The target is sulfurtransferase complex subunit TusB from Endozoicomonadaceae, and the binder is an 80-residue minibinder.

Target sequence: MAILHLINKPGEPINLCQRTLTSGDGILLLEDGIYLLNSNTSLLSTLTENHSIYFLDNDHRARGTLVHVKNIIAVDYAQFVDLTICYDHVISWF

Starting binder sequence: GKIVIFDVKQLIKASDSPSQAVKDFLNRERGLLPGVNIEKFVKELFKEEGKDVKVEDVKVEEVEGSEESVELIRTLRDQN

A model of the two together, with the target as the first chain:
Amino acid sequence: MAILHLINKPGEPINLCQRTLTSGDGILLLEDGIYLLNSNTSLLSTLTENHSIYFLDNDHRARGTLVHVKNIIAVDYAQFVDLTICYDHVISWF
Amino acid sequence: GKIVIFDVKQLIKASDSPSQAVKDFLNRERGLLPGVNIEKFVKELFKEEGKDVKVEDVKVEEVEGSEESVELIRTLRDQN
């Protein structure tokens, strides 16, 4: 069973989410969660070894940040919607 | 922190009008799905009219508290 986790800001959401991750889970960064690409690079780099990590391209462009973590996947809104169907459950952390 | 379970394919299967069901759910849960654009989400999900996707029963759970959120997910994984 695979869960897609939506993370909308830095801080507690990602910290709690990581305690629940199992094989096959994915993480999608949106809104202020985009800032994790800069503030939590070590954590994200470690997580990419066993989990797909995505970010909404539009939210990233709106914030103008650089992506310093390898193997993170930019998605548009159509791809985001497809991901919400592909996973067994979608969980929003906020 | 809080979590919300948002199972799109379950919403679709449970409704005679899947597009409206997803729209109604997203509107009801707007504050619990920060960053999700409801109109755009529905448009992309139902890009062409008449496309049917079957989903199991809609699951909406809101949990407050760090340990309660972790425990809910563990319970969810124990279900088949």

Every structure and every binding outcome described here is computed, not measured.

The first mutant carries Lys2Tyr + Leu45Asp + Ile73Glu + Arg77Glu, and it ranks lower than the starting design, which remains the running best. In that design, Lys2 on strand 1 pairs through its backbone with target Phe94 and lies against it. Leu45 on helix 3 contacts target Val81 and Ile85, and Ile73 on helix 4 contacts Thr20, Ile91 and Trp93. Arg77, also on helix 4, forms a salt bridge with target Asp25 and hydrogen bonds to Thr22 and the backbone of Thr20. The model finds no reliable placement for the mutant, so its new contacts are unknown. A likely contributor is charge: Glu77 would face Asp25 with the same sign.

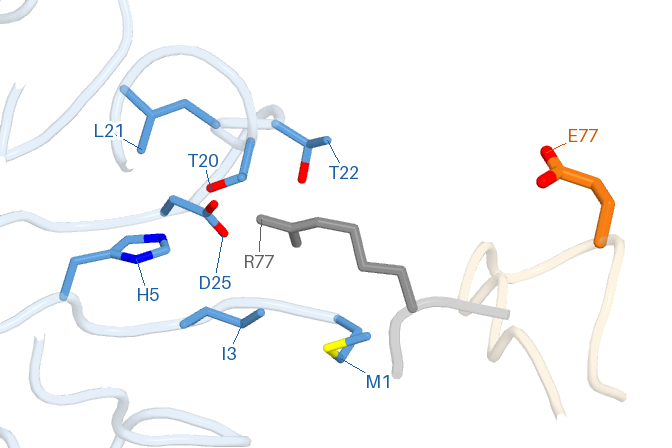
Arg77Glu, laid onto the earlier design's pose, near target Met1, Ile3, Thr20, Thr22 and Asp25, with the old side chain gray, the new one orange and the target's residues blue. Only one of the repeated predictions is pictured each time, with dashes for its possible hydrogen bonds; the text goes by what most predictions agree on, which may be fewer bonds.

The next mutant is Asp7Asn + Pro34Met + Gly65Leu + Asn80Gln. Predicted binding is stronger, and this becomes the running best. On strand 1, Asp7 hydrogen bonds to target His89 and to the backbone of Val90; Asn7 keeps only light contact with Asp88 and His89. In the loop before helix 3, Pro34 touches target Asn8 and Phe94, while Met34 touches Asn8 and Leu30. Gly65, in the loop before helix 4, has no lasting contact, but Leu65 reaches Glu12, Pro13, Leu16 and Trp93. At the C-terminal end, Gln80 gains contact with target Met1. The new nonpolar surface of Leu65 may help, though the four changes are not separated.

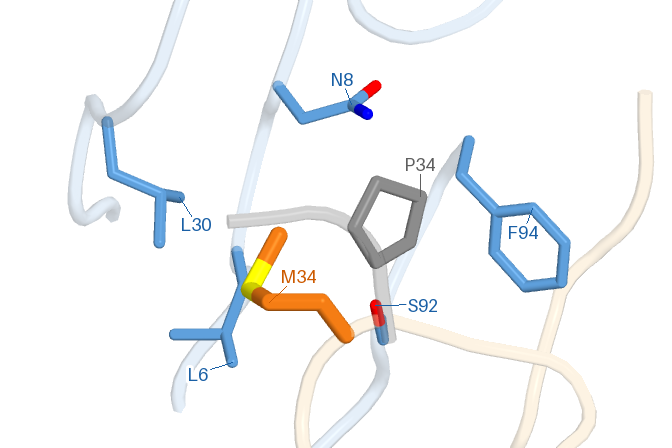
Pro34Met beside target Leu6, Asn8, Leu30, Ser92 and Phe94.

Phe6Val + Val8His + Ile73Ser + Gln80Ile follows, and the calculation strongly disfavors it; the running best stands. Phe6 on strand 1 pairs through its backbone with target Val90. Val8, at the start of helix 1, lies against Thr84, Ile73 covers Thr20, Ile91 and Trp93, and Gln80 touches Met1. None of the replacements has a dependable modelled position. Serine is smaller and more polar than isoleucine, so lost nonpolar contact at 73 is one plausible cause among four changes.

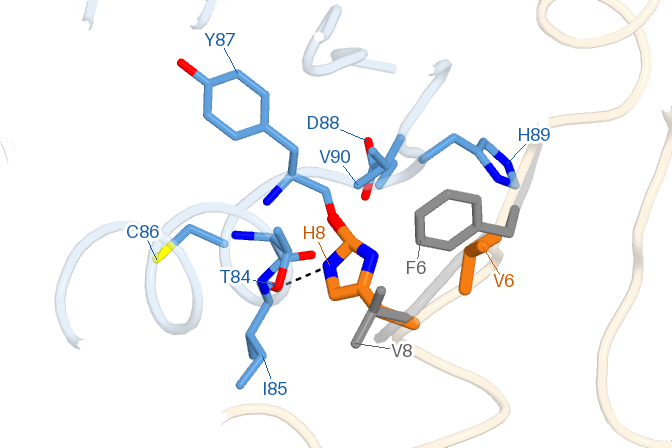
Val8His and Phe6Val near target Thr84, Asp88, His89 and Val90.

Next comes Val8Tyr + Lys9Arg + Val36Ile + Arg77Asn, which is much less likely to bind, by the model, so the running best is kept. Val8 contacts target Thr84, and its neighbor Lys9 on helix 1 forms a salt bridge with Asp88. Val36, in the loop before helix 3, has no stable target contact. Arg77 again holds Asp25, Thr22 and the backbone of Thr20. The mutant's pose is too uncertain to show what replaces these contacts. Lys9Arg preserves the positive charge, but Arg77Asn removes one, and that probably costs the salt bridge with Asp25.

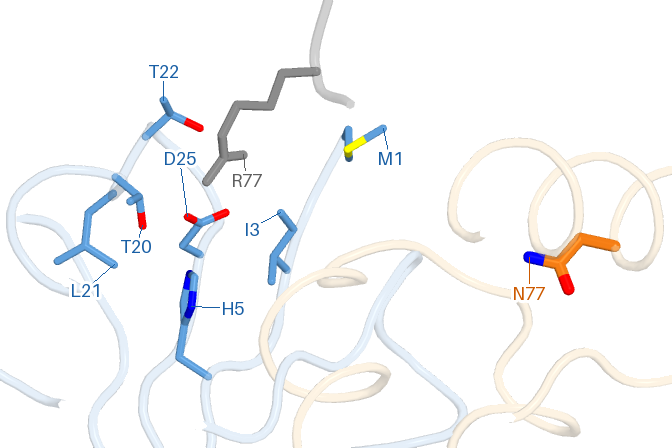
Arg77Asn, laid onto the earlier design's pose, near target Ile3, Thr20, Thr22 and Asp25.

Lys2Arg + Val4Thr + Val36Ile + Glu67Tyr also ranks far lower and is set aside. Lys2 and Val4 sit on strand 1, where their backbones pair with target Phe94 and Ser92 respectively, and both side chains lie against Phe94. Val36 still has no firm contact. Glu67, at the start of helix 4, forms a salt bridge with target Arg19. No trustworthy arrangement emerges for the new residues. Tyrosine carries no negative charge to offer Arg19, which may contribute, but the blame cannot be divided among the four.

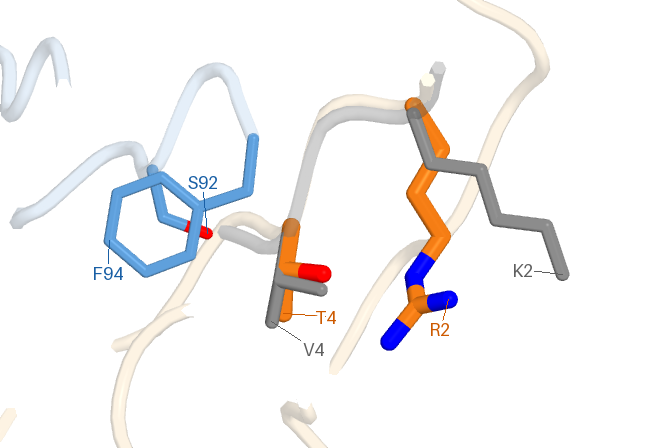
Val4Thr and Lys2Arg beside target Ser92 and Phe94.

In the mutant Asn7Ala + Leu26Arg + Arg28Tyr + Arg77Leu, predicted binding is greatly reduced, and the running best does not change. Asn7 makes only light contact with target Asp88 and His89. Leu26 on helix 2 offers a backbone hydrogen bond to Tyr77, and Arg28 farther along that helix has no steady partner. Arg77 keeps its contacts with Asp25, Thr22 and Thr20. The new interface cannot be read with confidence. Leucine has neither the charge nor the hydrogen-bonding groups of arginine, so the loss at 77 is a reasonable suspect.

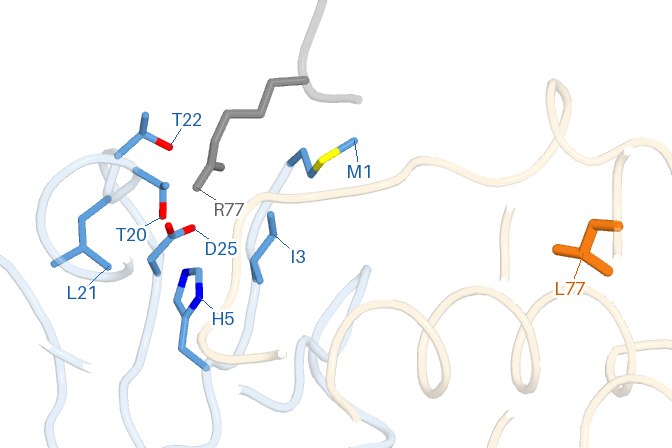
Arg77Leu, laid onto the earlier design's pose, near target Ile3, Thr20, Thr22 and Asp25.

Phe6Val + Asn27Met + Val36Met + Val70Gln ranks lower, so the running best holds. This time the interface is readable. Val6 retains the backbone pairing with target Val90. On helix 2, Asn27 touches Tyr77, while Met27 also reaches Ala78 and Val81. Met36 gains contact with Phe94. On helix 4, Val70 lies against Thr20, and Gln70 touches both Arg19 and Thr20. Leu65 loses Glu12. Most of these contacts are kept or extended, so they do not explain the lower rank.

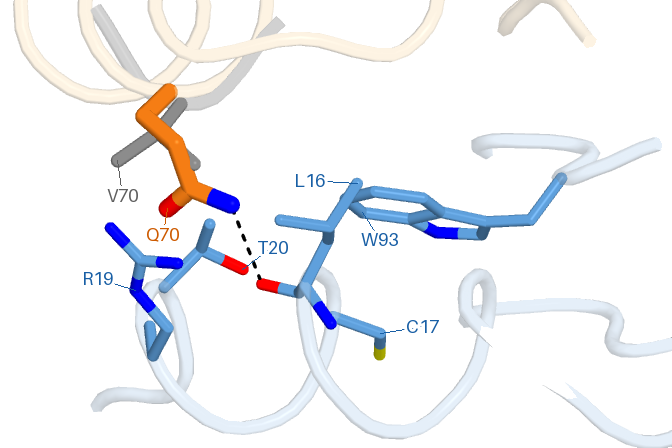
Val70Gln beside target Leu16, Arg19, Thr20 and Trp93.

Then comes Lys2Glu + Ile5Phe + Lys9Arg + Arg28Tyr, strongly disfavored by the calculation and not carried forward. Lys2 pairs with and covers target Phe94, Ile5 on the same strand contacts His89 and Ile91, and Lys9 bridges to Asp88. Arg28 has no settled contact. The model gives no clear position for any replacement. Phenylalanine is bulkier than isoleucine and may fit poorly at 5, but this mutant does not test that separately.

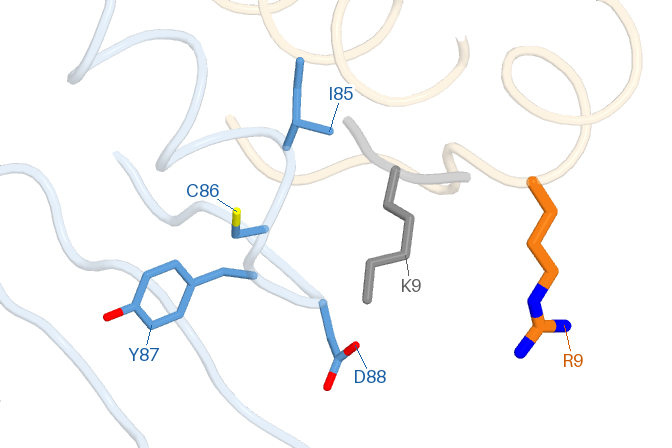
Lys9Arg, laid onto the earlier design's pose, near target Ile85, Tyr87 and Asp88.

The mutant Ile3Val + Phe6Leu + Leu45Phe + Asp78Lys is more likely to bind, by the model, and becomes the running best. On strand 1, Ile3 touches target Ile91 and Trp93, whereas the smaller Val3 keeps only Trp93. Leu6 preserves the backbone pairing with Val90. Neither residue 45 on helix 3 nor residue 78 on helix 4 has a steady target contact before or after. Elsewhere, Val8 gains Val90, Leu33 gains Thr84 and Val70 gains Leu16. These small gains fit the better rank, but they do not show which change matters.

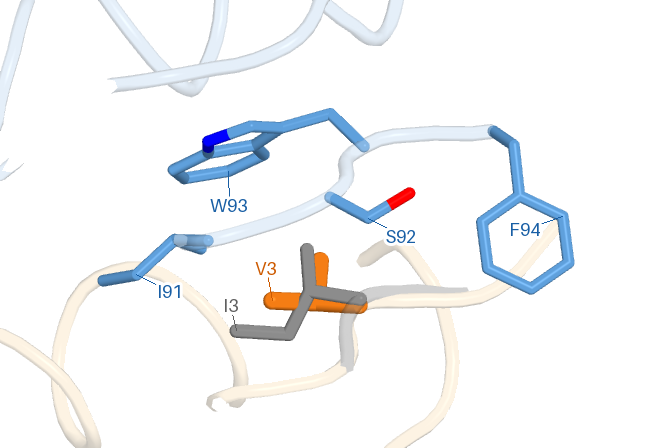
Ile3Val beside target Ile91, Ser92, Trp93 and Phe94.

With Val36Glu + Val63Glu, predicted binding is much stronger, and the pair joins the running best. Val36 has no firm contact; Glu36 only grazes target Phe94. Residue 63, on strand 2, touches nothing steadily in either form. The gains lie elsewhere: Val8 reaches His89, Val22 on helix 2 reaches Ile85, and the backbone of Gly31 hydrogen bonds to Tyr77. The new side chains make little direct contact, so the size of the improvement remains unexplained.

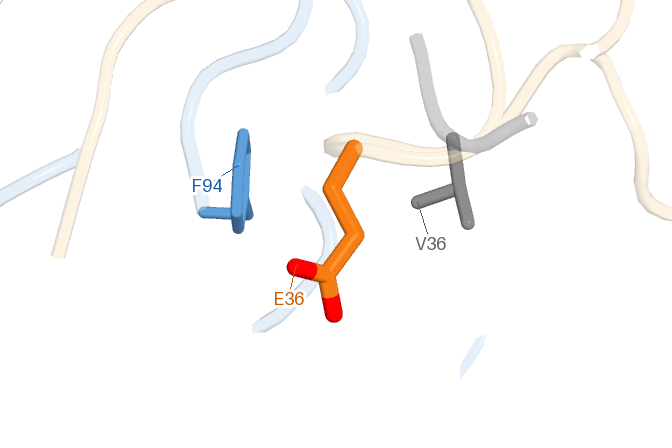
Val36Glu beside target Phe94.

Lys9Thr + Leu33Trp + Gly35Met + Val70Asp ranks far lower, leaving the running best in place. Lys9 holds target Asp88 by a salt bridge, and Leu33 in the loop before helix 3 contacts Phe80 and Thr84. Gly35, in the same loop, gives a backbone hydrogen bond to Ser92. Val70 contacts Leu16 and Thr20. The replacements have no reliable modelled contacts. Asp70 would place a charge against nonpolar Leu16, a probable penalty, while Thr9 cannot supply lysine's charge.

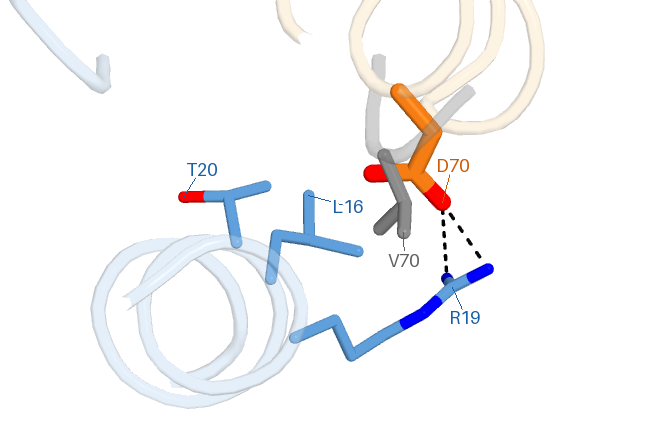
Val70Asp near target Leu16, Arg19 and Thr20.

For Val8Thr + Gln10Phe, predicted binding is greatly weakened, and the running best is retained. Val8 now contacts target Ile85, Asp88, His89 and Val90 and pairs through its backbone with Asp88. Gln10, farther along helix 1, has no lasting contact. The mutant's own contacts are unresolved. Threonine is more polar than valine and may suit this largely nonpolar contact less well, though Phe10 could also contribute.

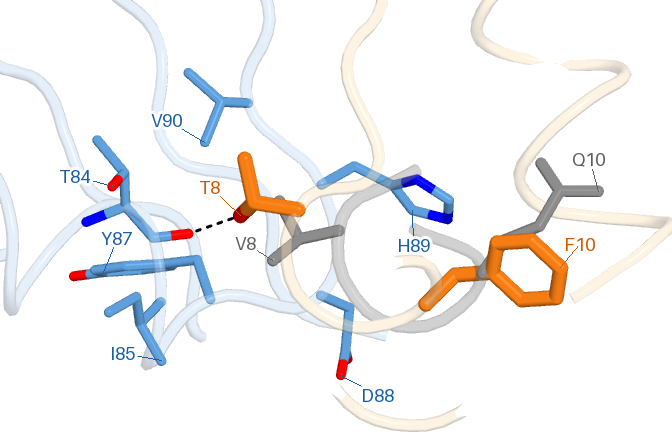
Val8Thr and Gln10Phe near target Thr84, Ile85, Asp88, His89 and Val90.

Lys23Ser + Gly35Thr is heavily disfavored by the calculation, and the running best stays. On helix 2, Lys23 forms a salt bridge with target Asp82 and lies against Val81 and Ile85. Gly35 again provides its backbone hydrogen bond to Ser92. The fate of both sites is unclear in the mutant. Serine is short and uncharged, so it cannot replace the salt bridge, but the effect of Thr35 is not isolated.

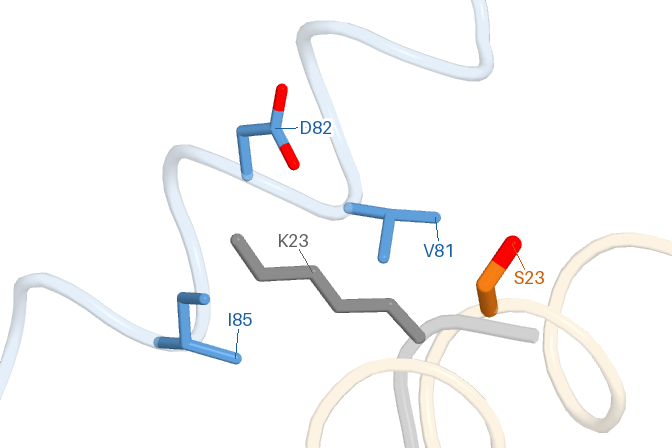
Lys23Ser near target Val81, Asp82 and Ile85.

Lys9Glu + Val22Ala + Leu32Ile + Val70Ile ranks far lower, and the running best is unchanged. Here the new contacts are visible. Glu9 loses target Asp88 altogether, and Ala22 loses Ile85. In the loop before helix 3, Leu32 barely meets Tyr77, while Ile32 reaches Val90. Ile70 keeps Leu16 and gains Trp93 but gives up Thr20. Like charges at Glu9 and Asp88 probably hurt, alongside the lost contact at 22.

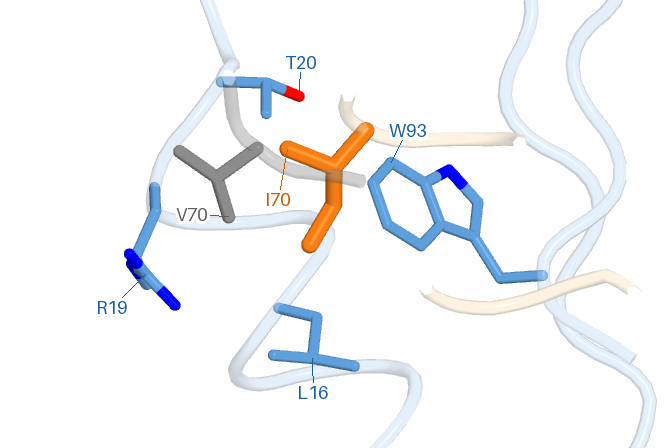
Val70Ile beside target Leu16, Arg19, Thr20 and Trp93.

The mutant Val8Arg + Leu26Val + Arg30Asp + Met34Ser is far less likely to bind, by the model, and is dropped. Val8 has its broad contact with target Ile85, Asp88, His89 and Val90, Leu26 meets Val81, Arg30 in the loop after helix 2 lies against Tyr77, and Met34 touches Leu30. No replacement can be placed securely. Ser34 offers much less nonpolar surface than methionine, one possible loss among several.

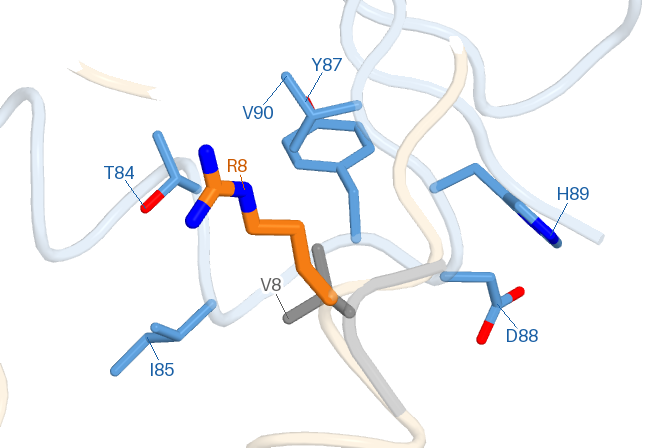
Val8Arg near target Thr84, Ile85, Asp88, His89 and Val90.

Val8Thr + Asn37Ser also ranks far lower, and the running best is not replaced. Thr8 hydrogen bonds to the backbones of target Thr84 and Tyr87 and touches Thr84 and Val90, but it loses Ile85, His89 and both the contact and backbone pairing with Asp88. Residue 37 on helix 3 has no steady contact in either form. Thr8's new polar contacts apparently do not repay the lost ones.

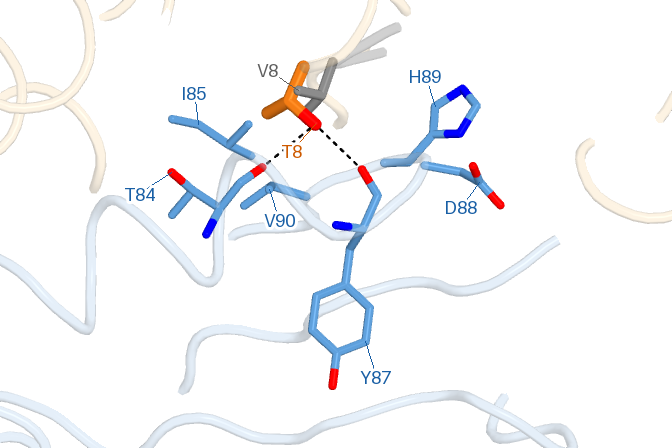
Val8Thr near target Thr84, Ile85, Tyr87, Asp88, His89 and Val90.

The overall best is therefore the mutant that added Val36Glu + Val63Glu to the earlier gains. It ranks far higher than the starting design.

Final binder sequence: GKVVILNVKQLIKASDSPSQAVKDFLNRERGLLMGENIEKFVKEFFKEEGKDVKVEDVKVEEEELSEESVELIRTLRKQQ

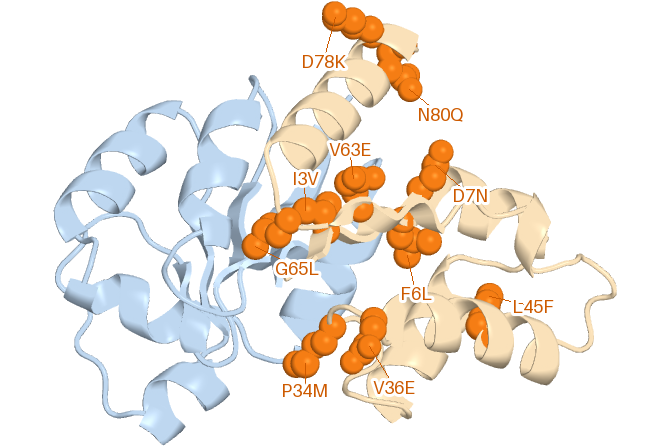
The whole final complex, with the target pale blue, the binder pale orange and the side chains that differ from the start shown as orange spheres.

The predictions favor a binder whose strand 1 pairs with the target's 90–94 strand, flanked by nonpolar contacts and well-placed charges. Position 8 gives the most consistent signal: valine is favored, and His, Tyr, Thr and Arg all appear in far weaker mutants. Lys9 suits Asp88, Lys23 suits Asp82, and Arg77 suits Asp25 and Thr22. Losing or reversing these charges is best avoided, and even Arg at 9 appears only in weaker mutants. Glu67 similarly suits Arg19.

On helix 4, Val70 and Ile73 favor nonpolar side chains, although Ile at 70 also appears in a weaker mutant, so valine is the safer choice. Leu65 adds nonpolar contact nearby. Leu at 6 belongs to an improved mutant, whereas Val there appears only in weaker ones. Gly35 is best kept, since neither Met nor Thr is favored in its place. At 36, Glu accompanies a large gain, while Ile and Met do not, for reasons the contacts leave open. Because every mutant combines changes, these remain preferences to test one at a time.